Interviewer: The target is the CRISPR-associated endoribonuclease Cas2 from Gammaproteobacteria.

Target sequence: MHWLVCFDISDDKRRRKVVKLLQQHGERVQFSVFELRLHGQQLSELKTQVAKVIKLPDRLHYIPLCGKDLGRRMADGQGTVLYFQDYRLVT

Starting nanobody, numbered sequentially along the chain: QVQLVESGGGLVQAGDSLTLSCAASGRTSSITAMGWFRQHPGKEREFVASISRYDSYTYYADSVKGRFTISRDDVKNMVYLQMNSLKPEDTAVYYCAALVLESYGGSYSYEEYWGQGTQVTVSS

Predicted complex (target, then binder):
Amino acid sequence: MHWLVCFDISDDKRRRKVVKLLQQHGERVQFSVFELRLHGQQLSELKTQVAKVIKLPDRLHYIPLCGKDLGRRMADGQGTVLYFQDYRLVT
Amino acid sequence: QVQLVESGGGLVQAGDSLTLSCAASGRTSSITAMGWFRQHPGKEREFVASISRYDSYTYYADSVKGRFTISRDDVKNMVYLQMNSLKPEDTAVYYCAALVLESYGGSYSYEEYWGQGTQVTVSS
Repeated sequence: MHWLVCFDISDDKRRRKVVKLLQQHGERVQFSVFELRLHGQQLSELKTQVAKVIKLPDRLHYIPLCGKDLGRRMADGQGTVLYFQDYRLVT
Repeated sequence: QVQLVESGGGLVQAGDSLTLSCAASGRTSSITAMGWFRQHPGKEREFVASISRYDSYTYYADSVKGRFTISRDDVKNMVYLQMNSLKPEDTAVYYCAALVLESYGGSYSYEEYWGQGTQVTVSS
């Protein structure tokens, strides 16, 4: 499953630690944005690891990418058209 | 969702000690870190100390290292700031803060919750 992780961490040491954790699962796509590939257990483990590093007033977000695989049920010709295939990417 | 109430502020003399307390209520199991900030008159709020929920890791601003100690009691959902060797420069409103990882329909975001603040005044 694909995730975007967006963060705002001004402290250099904490930011480098978070980047190191994120790099294990994906690539930086913007200065403060990573795209990750995670299965369910990896996300839970990553959240725990990040929680040990992040401090106030750091900010960080995990945003699921509901791309091609989530759209398969809707785009395979039988799913309910509840969403566009990439509606989470448009918002 | 998370409420924070500070107590323990007051007027003390330089060199004295003071302990601040912060009681957390509501969705306290969602808190990932708690800490203290302070705001001097006319200044921006500044970080003082933080304690992580997961590993009890503590972190301090340079200006308070060796004088202040943060601790917590997970049973009571309390966080404490022991302030020793107080200086007039420590005079400020002290705010308790909590960092919470909130879930929004499949997304996760860190949100900050704040207490109302407690005044600490250190006279020379």

Designer: Every structure and binding effect discussed here is computed, not measured.

Interviewer: The first mutant changes the binder's Asp55 to Thr in CDR2 and Leu99 to Met in CDR3. Asp55 grazes target Lys52, while Leu99 rests against target Ile54, Lys55 and Leu56. What happens?

Designer: The pair is predicted to be strongly deleterious, with no reliable binding pose. Either substitution could be responsible, and the starting design remains the parent sequence.

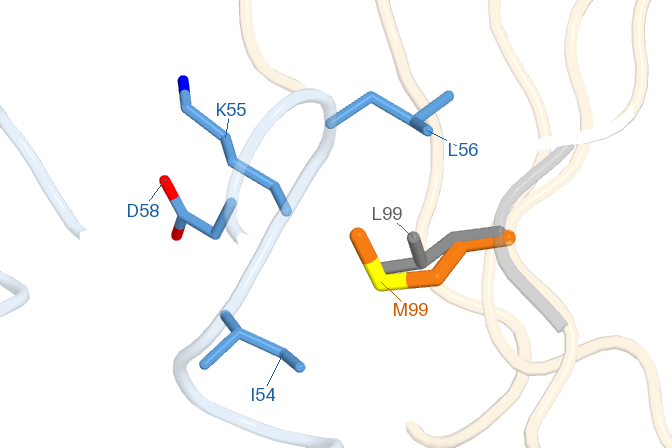
Leu99 to Met near target Ile54, Lys55 and Leu56, with the old side chain gray, the new one orange and target residues blue. These views use one predicted model apiece and draw its polar contacts as dashes; the text counts only contacts that most of the models share.

Interviewer: What about Glu102 to Val, at a CDR3 position with no consistent target contact?

Designer: The modelled interface deteriorates sharply, and the binder's placement becomes uncertain. The contacts offer no explanation.

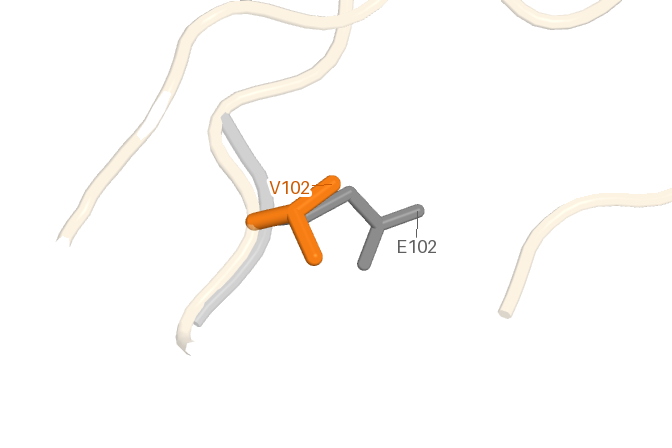
Glu102 to Val, with no target residue close enough to draw.

Interviewer: Now Glu102 to Val comes with Glu112 to Tyr, also in CDR3. Glu112 lies against target Leu56 and Pro57.

Designer: The predicted effect is positive, and both substitutions enter the parent sequence. Val102 makes no lasting contact, but Tyr112 packs against target Leu56 and Arg59 and hydrogen-bonds to the Leu56 backbone. Binder Ser50 also gains a bond to that backbone, and binder Tyr59 meets target Pro57. Only Tyr112 separates this mutant from the previous one, so it earns credit. A ring probably suits this nonpolar stretch of loop better than a carboxylate.

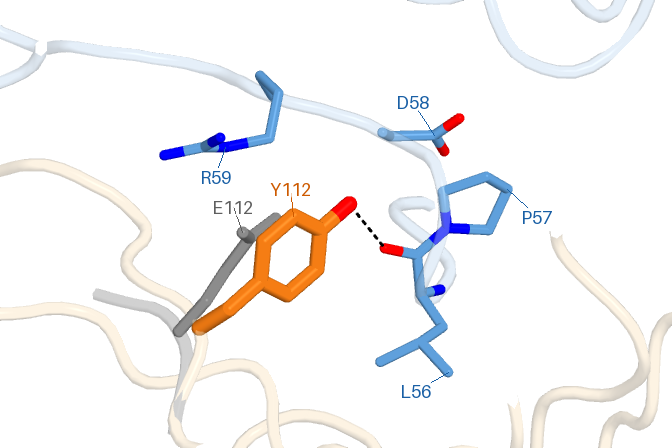
Glu112 to Tyr beside target Leu56, Pro57, Asp58 and Arg59.

Interviewer: Suppose we change that Tyr112 to Phe, along with Gly35 to Thr in CDR1, where the glycine just brushes target Leu56.

Designer: That is computed to be highly unfavorable and yields no dependable pose. Phenylalanine lacks the hydroxyl for hydrogen bonding, and threonine may crowd the target loop, but these effects cannot be separated.

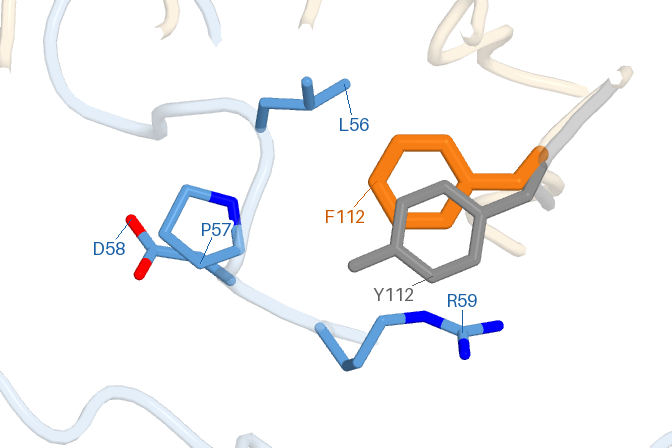
Tyr112 to Phe near target Leu56, Pro57, Asp58 and Arg59.

Interviewer: In CDR3, Tyr110 packs against target Ile54 and Leu60, and its backbone hydrogen-bonds to target Arg59 and the Leu60 backbone. How does Tyr110 to Phe fare?

Designer: The predicted effect is strongly negative. Phe110 keeps the packing and the Leu60 bond, and even reaches target Val50 and Ala51, but the Arg59 bond disappears. That bond came from the binder's backbone, so the missing hydroxyl does not directly explain the loss.

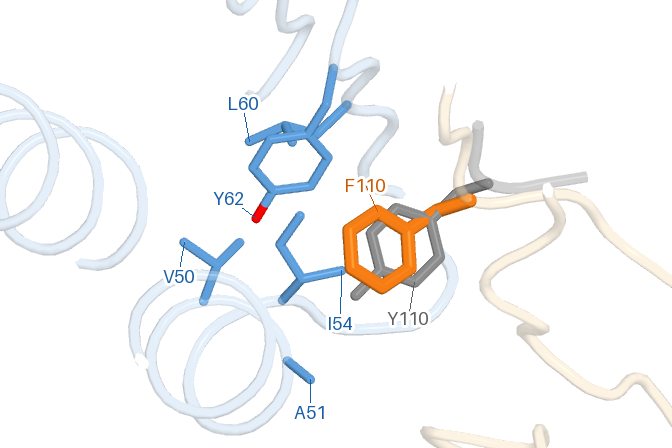
Tyr110 to Phe among target Val50, Ala51, Ile54 and Leu60.

Interviewer: And Tyr54 to Asp? This CDR2 ring leans on Ala51 and Lys52 of a target helix.

Designer: It is predicted to be severely deleterious, leaving no trustworthy pose. A negative charge might seem a match for lysine, but the ring probably matters for covering the alanine and the lysine's hydrocarbon stem.

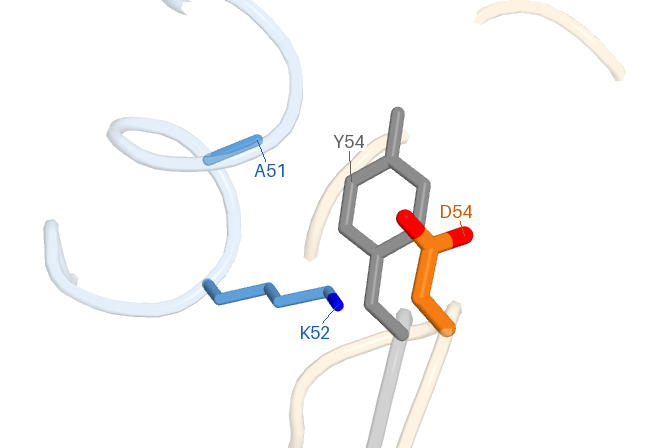
Tyr54 to Asp beside target Ala51 and Lys52.

Interviewer: Take Tyr108 to Phe in CDR3. The tyrosine touches target Trp3, Lys47 and Tyr62, and pairs backbone to backbone with Tyr62.

Designer: The modelled interface deteriorates greatly, and no clear pose emerges. Only the hydroxyl is removed, which suggests it matters, though the contacts show no hydrogen bond for it.

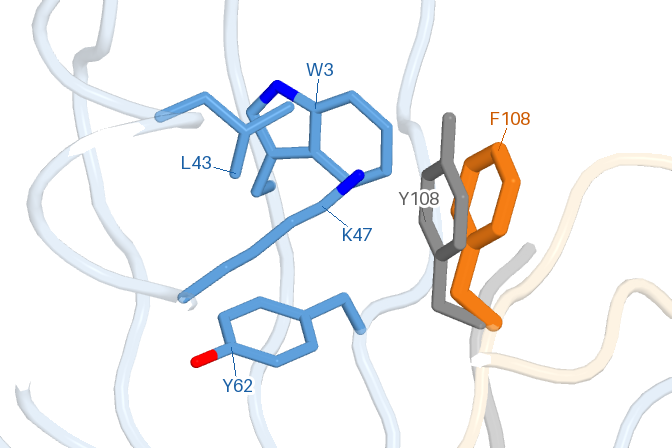
Tyr108 to Phe among target Trp3, Leu43, Lys47 and Tyr62.

Interviewer: What does Gly35 to Glu do alone, given the glycine's slight contact with target Leu56?

Designer: It is computed to be very unfavorable, with the binder's position unresolved. There may be little room here for a side chain, particularly a charged one facing leucine.

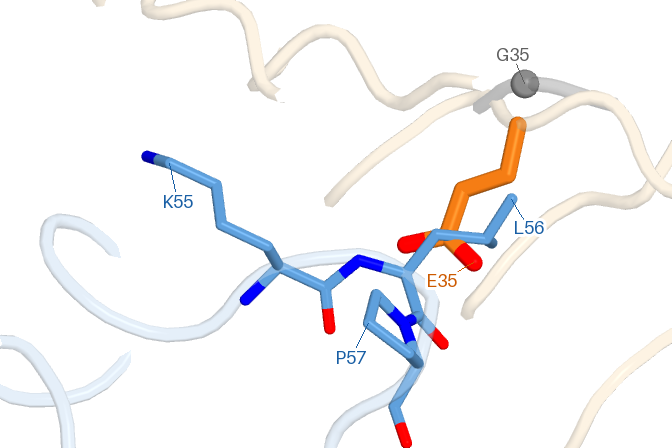
Gly35 to Glu near target Lys55, Leu56 and Pro57.

Interviewer: Back at the ring beside target Trp3, Lys47 and Tyr62, what about Tyr108 to Val?

Designer: The predicted effect is heavily negative, without a credible pose. Valine probably cannot span those neighbors, but since phenylalanine also fares badly, size is unlikely to be the whole reason.

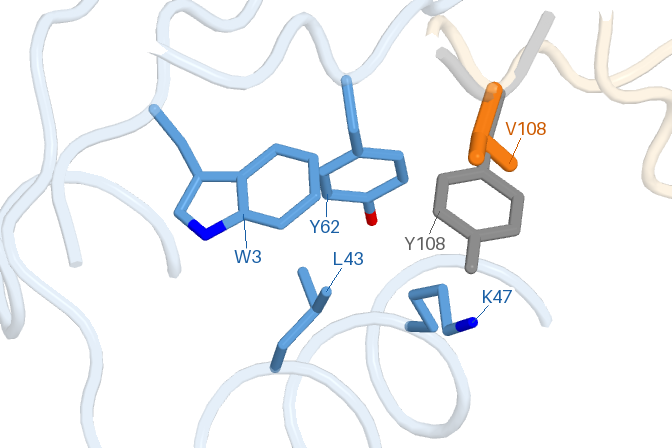
Tyr108 to Val among target Trp3, Leu43, Lys47 and Tyr62.

Interviewer: Asp55 to Ala trims the residue that grazes target Lys52. What follows?

Designer: The modelled interface deteriorates badly and has no settled pose. So light a contact hardly accounts for that. The aspartate may attract nearby lysines or help shape CDR2, roles that neither alanine nor the earlier threonine would necessarily fill.

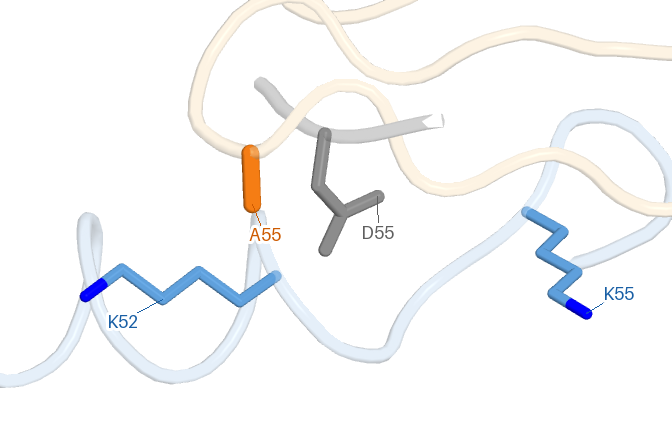
Asp55 to Ala near target Lys52 and Lys55.

Interviewer: How about Tyr110 to Ile, replacing the ring against target Ile54 and Leu60?

Designer: It is predicted to be strongly deleterious, and no reliable pose is found. Together with the phenylalanine mutant, this suggests that being hydrophobic is not enough here.

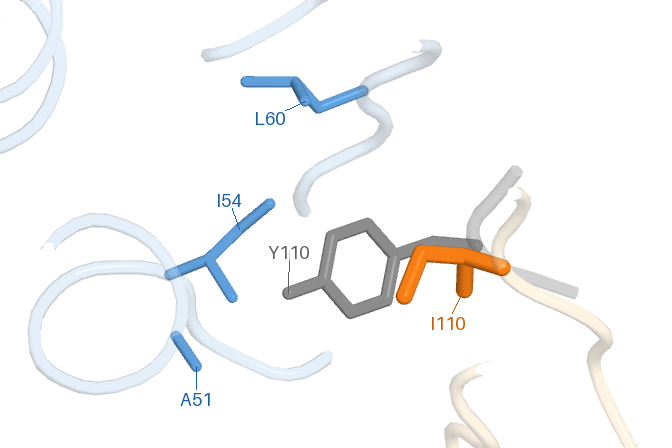
Tyr110 to Ile near target Ala51, Ile54 and Leu60.

Interviewer: Consider Ala33 to Trp in CDR1 with Tyr59 to Ile in CDR2. The alanine skims target Leu56, and the tyrosine rests on target Arg14 and Pro57.

Designer: The combination is computed to be highly unfavorable, with no convincing pose. Tryptophan could be too bulky, or isoleucine could lose the ring's flat contact with proline and arginine.

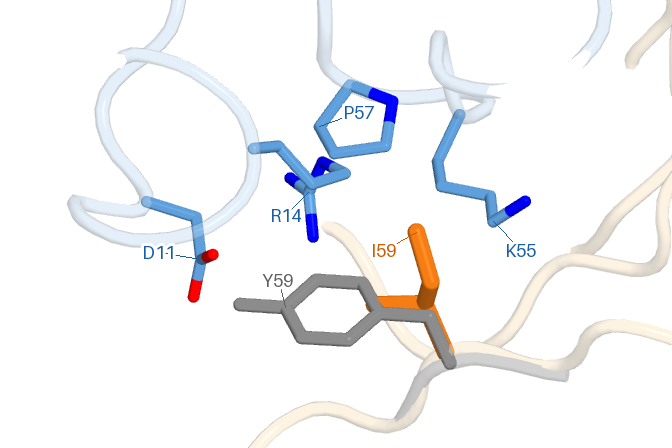
Tyr59 to Ile near target Asp11, Arg14, Lys55 and Pro57.

Interviewer: What of Glu111 to Gln in CDR3? The glutamate is only lightly in touch with target Arg59.

Designer: This is predicted to be beneficial and joins the parent sequence. Gln111 has no regular target contact, but other binder residues shift. Phe37 gains target Pro57, Tyr59 gains target Asp11, and Ala97 loses target Leu56. Binder Tyr112 moves its hydrogen bond from the Leu56 backbone to that of Pro57. The benefit seems indirect, perhaps because removing the charge lets CDR3 settle differently.

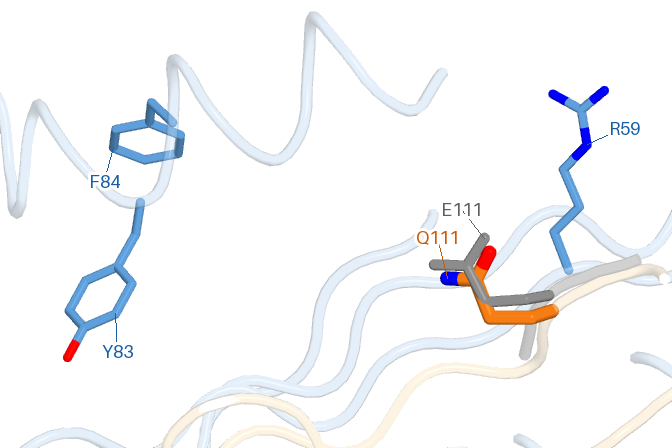
Glu111 to Gln near target Arg59, Tyr83 and Phe84.

Interviewer: And Tyr57 to Ser, where the CDR2 ring lies against target Lys55?

Designer: The modelled interface improves, so the parent sequence takes Ser57. The serine hydrogen-bonds to target Lys55, which now packs against binder Leu99 instead of binder Ser52. A small polar side chain may give the lysine both room and a partner for its charged tip.

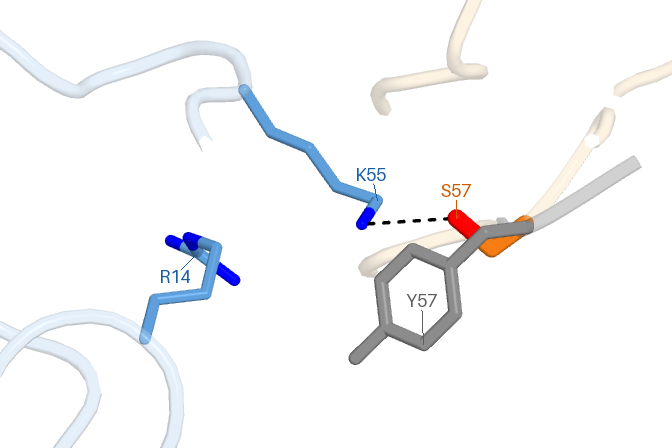
Tyr57 to Ser beside target Arg14 and Lys55.

Interviewer: Now we have Ser57 to Arg, at that bond to target Lys55, plus Gly106 to Arg in CDR3. The glycine brushes target Trp3 and Pro64.

Designer: The predicted effect is strongly negative, and the pose becomes unreliable. Arg57 could repel the lysine, while Arg106 could crowd or strain the loop. Neither is isolated.

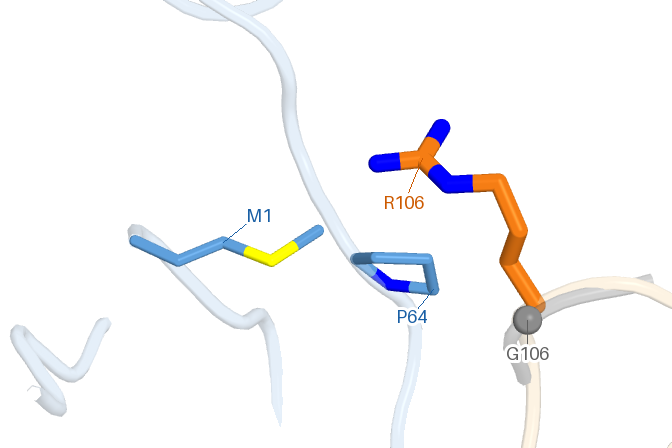
Gly106 to Arg near target Met1 and Pro64.

Interviewer: Ser109 in CDR3 touches and hydrogen-bonds to target His61. What comes of Ser109 to Gln?

Designer: It is predicted to be neutral, and the parent sequence keeps serine. Gln109 makes the same kinds of contact with the histidine, although binder Leu99 loses target Lys55. This position apparently accepts polar side chains of different lengths.

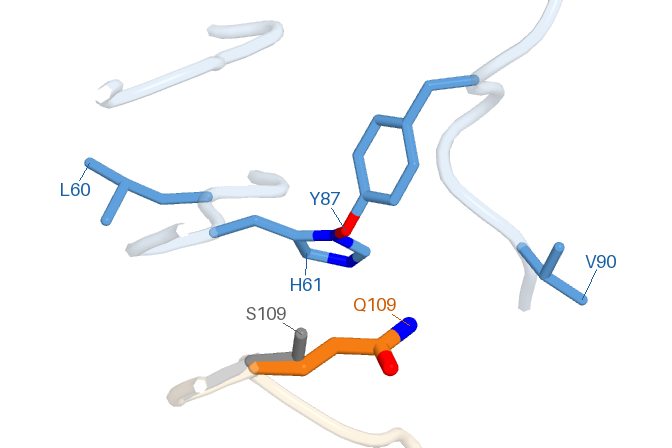
Ser109 to Gln beside target Leu60 and His61.

Interviewer: What about Gly106 to Ile with Tyr108 to Gln? The glycine skims target Trp3 and Pro64. The tyrosine now packs against target Trp3, Leu43, Lys47 and Tyr62, with its backbone still paired to Tyr62.

Designer: That is computed to be unfavorable, though less so than the other mutants at 108. Ile106 packs against target Pro64. Gln108 keeps the backbone pairing and its contacts with target Lys47 and Tyr62, adding a hydrogen bond to the lysine, but loses Trp3 and Leu43. That lost packing may outweigh the gains, although Ile106 could also be responsible.

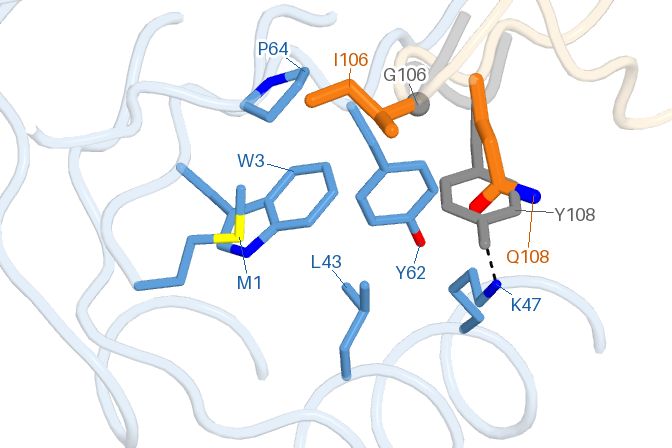
Tyr108 to Gln and Gly106 to Ile near target Trp3, Leu43, Lys47, Tyr62 and Pro64.

Interviewer: Take Tyr54 to Leu with Ser57 to Gln. The ring covers target Ala51 and Lys52, and the serine bonds to target Lys55.

Designer: The modelled interface deteriorates sharply, with no dependable pose. Leucine may cover the helix less well, or glutamine may be too long for the serine's role. The pair cannot tell us which.

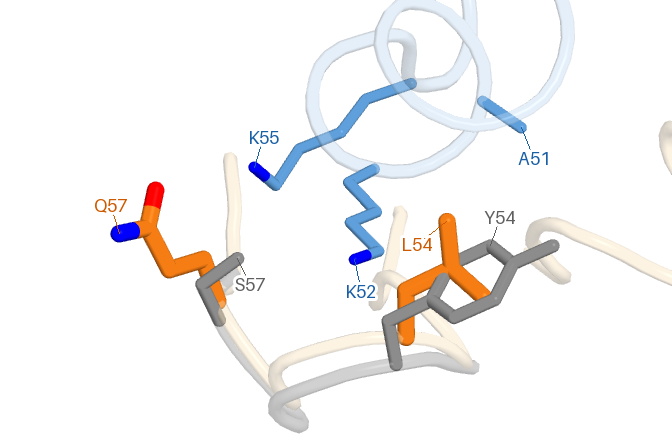
Tyr54 to Leu and Ser57 to Gln near target Ala51, Lys52 and Lys55.

Interviewer: And Thr32 to Met with Tyr112 to Met? Thr32 in CDR1 touches target Ala51. Tyr112 lies against target Leu56 and Pro57 and hydrogen-bonds to the Pro57 and Asp58 backbones.

Designer: Together they are predicted to be severely deleterious, leaving the binder's placement in doubt. Met112 lacks the ring and hydroxyl, a plausible cause, but the longer Met32 could also interfere.

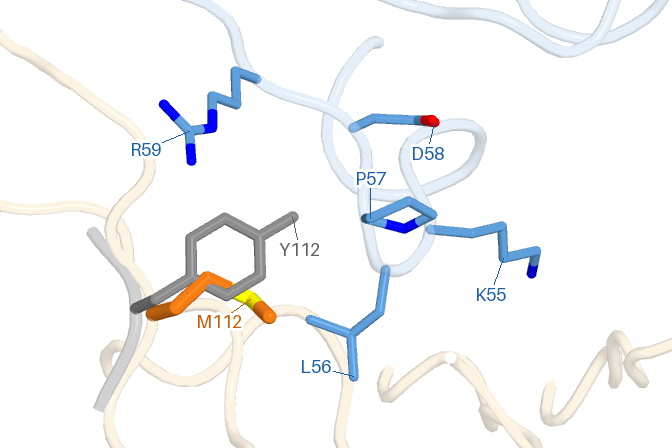
Tyr112 to Met near target Leu56, Pro57, Asp58 and Arg59.

Interviewer: Which design comes out best overall?

Designer: The parent sequence carrying Tyr57 to Ser, Glu102 to Val, Glu111 to Gln and Glu112 to Tyr. Its predicted binding is far better than the starting design's, and its interface is modelled with confidence.

Final sequence: QVQLVESGGGLVQAGDSLTLSCAASGRTSSITAMGWFRQHPGKEREFVASISRYDSSTYYADSVKGRFTISRDDVKNMVYLQMNSLKPEDTAVYYCAALVLVSYGGSYSYQYYWGQGTQVTVSS

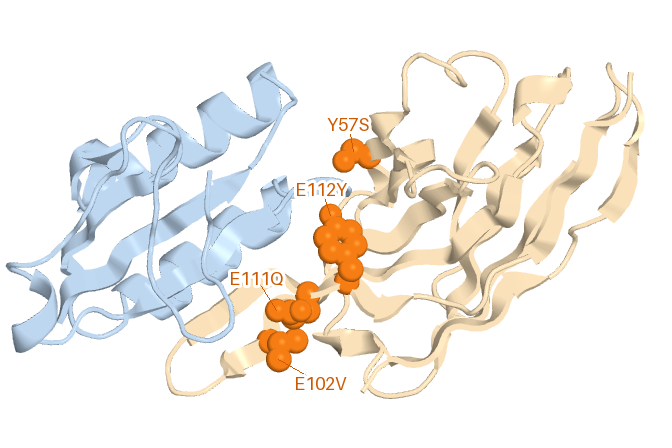
The whole final complex, with the target pale blue, the binder pale orange and side chains that differ from the start as orange spheres.

Interviewer: So what does this target want from a binder?

Designer: The predictions favor a CDR3 that pairs its backbone with the target strand at Leu60 and Tyr62. Binder positions 108 and 110 prefer tyrosine, even over phenylalanine, while serine or glutamine at 109 serves target His61.

On the target loop from Ile54 to Asp58, they favor nonpolar packing combined with hydrogen bonds. Binder Phe37, Phe47, Tyr59 and Leu99 provide packing, Tyr112 and Ser50 bond to the loop's backbone, and a small polar residue at 57 meets target Lys55. Against the target helix, binder Tyr54 covers Ala51 and Lys52, with binder Thr32 and Leu101 touching Ala51 and Lys47 respectively.

The predictions also favor keeping binder Gly35 and Asp55 despite their light contacts, and having glutamine at 111. They weigh against acidic side chains at 35, 54, 111 and 112. Added bulk at 32, 33 or 106 is suspect too, though it appears only alongside other substitutions.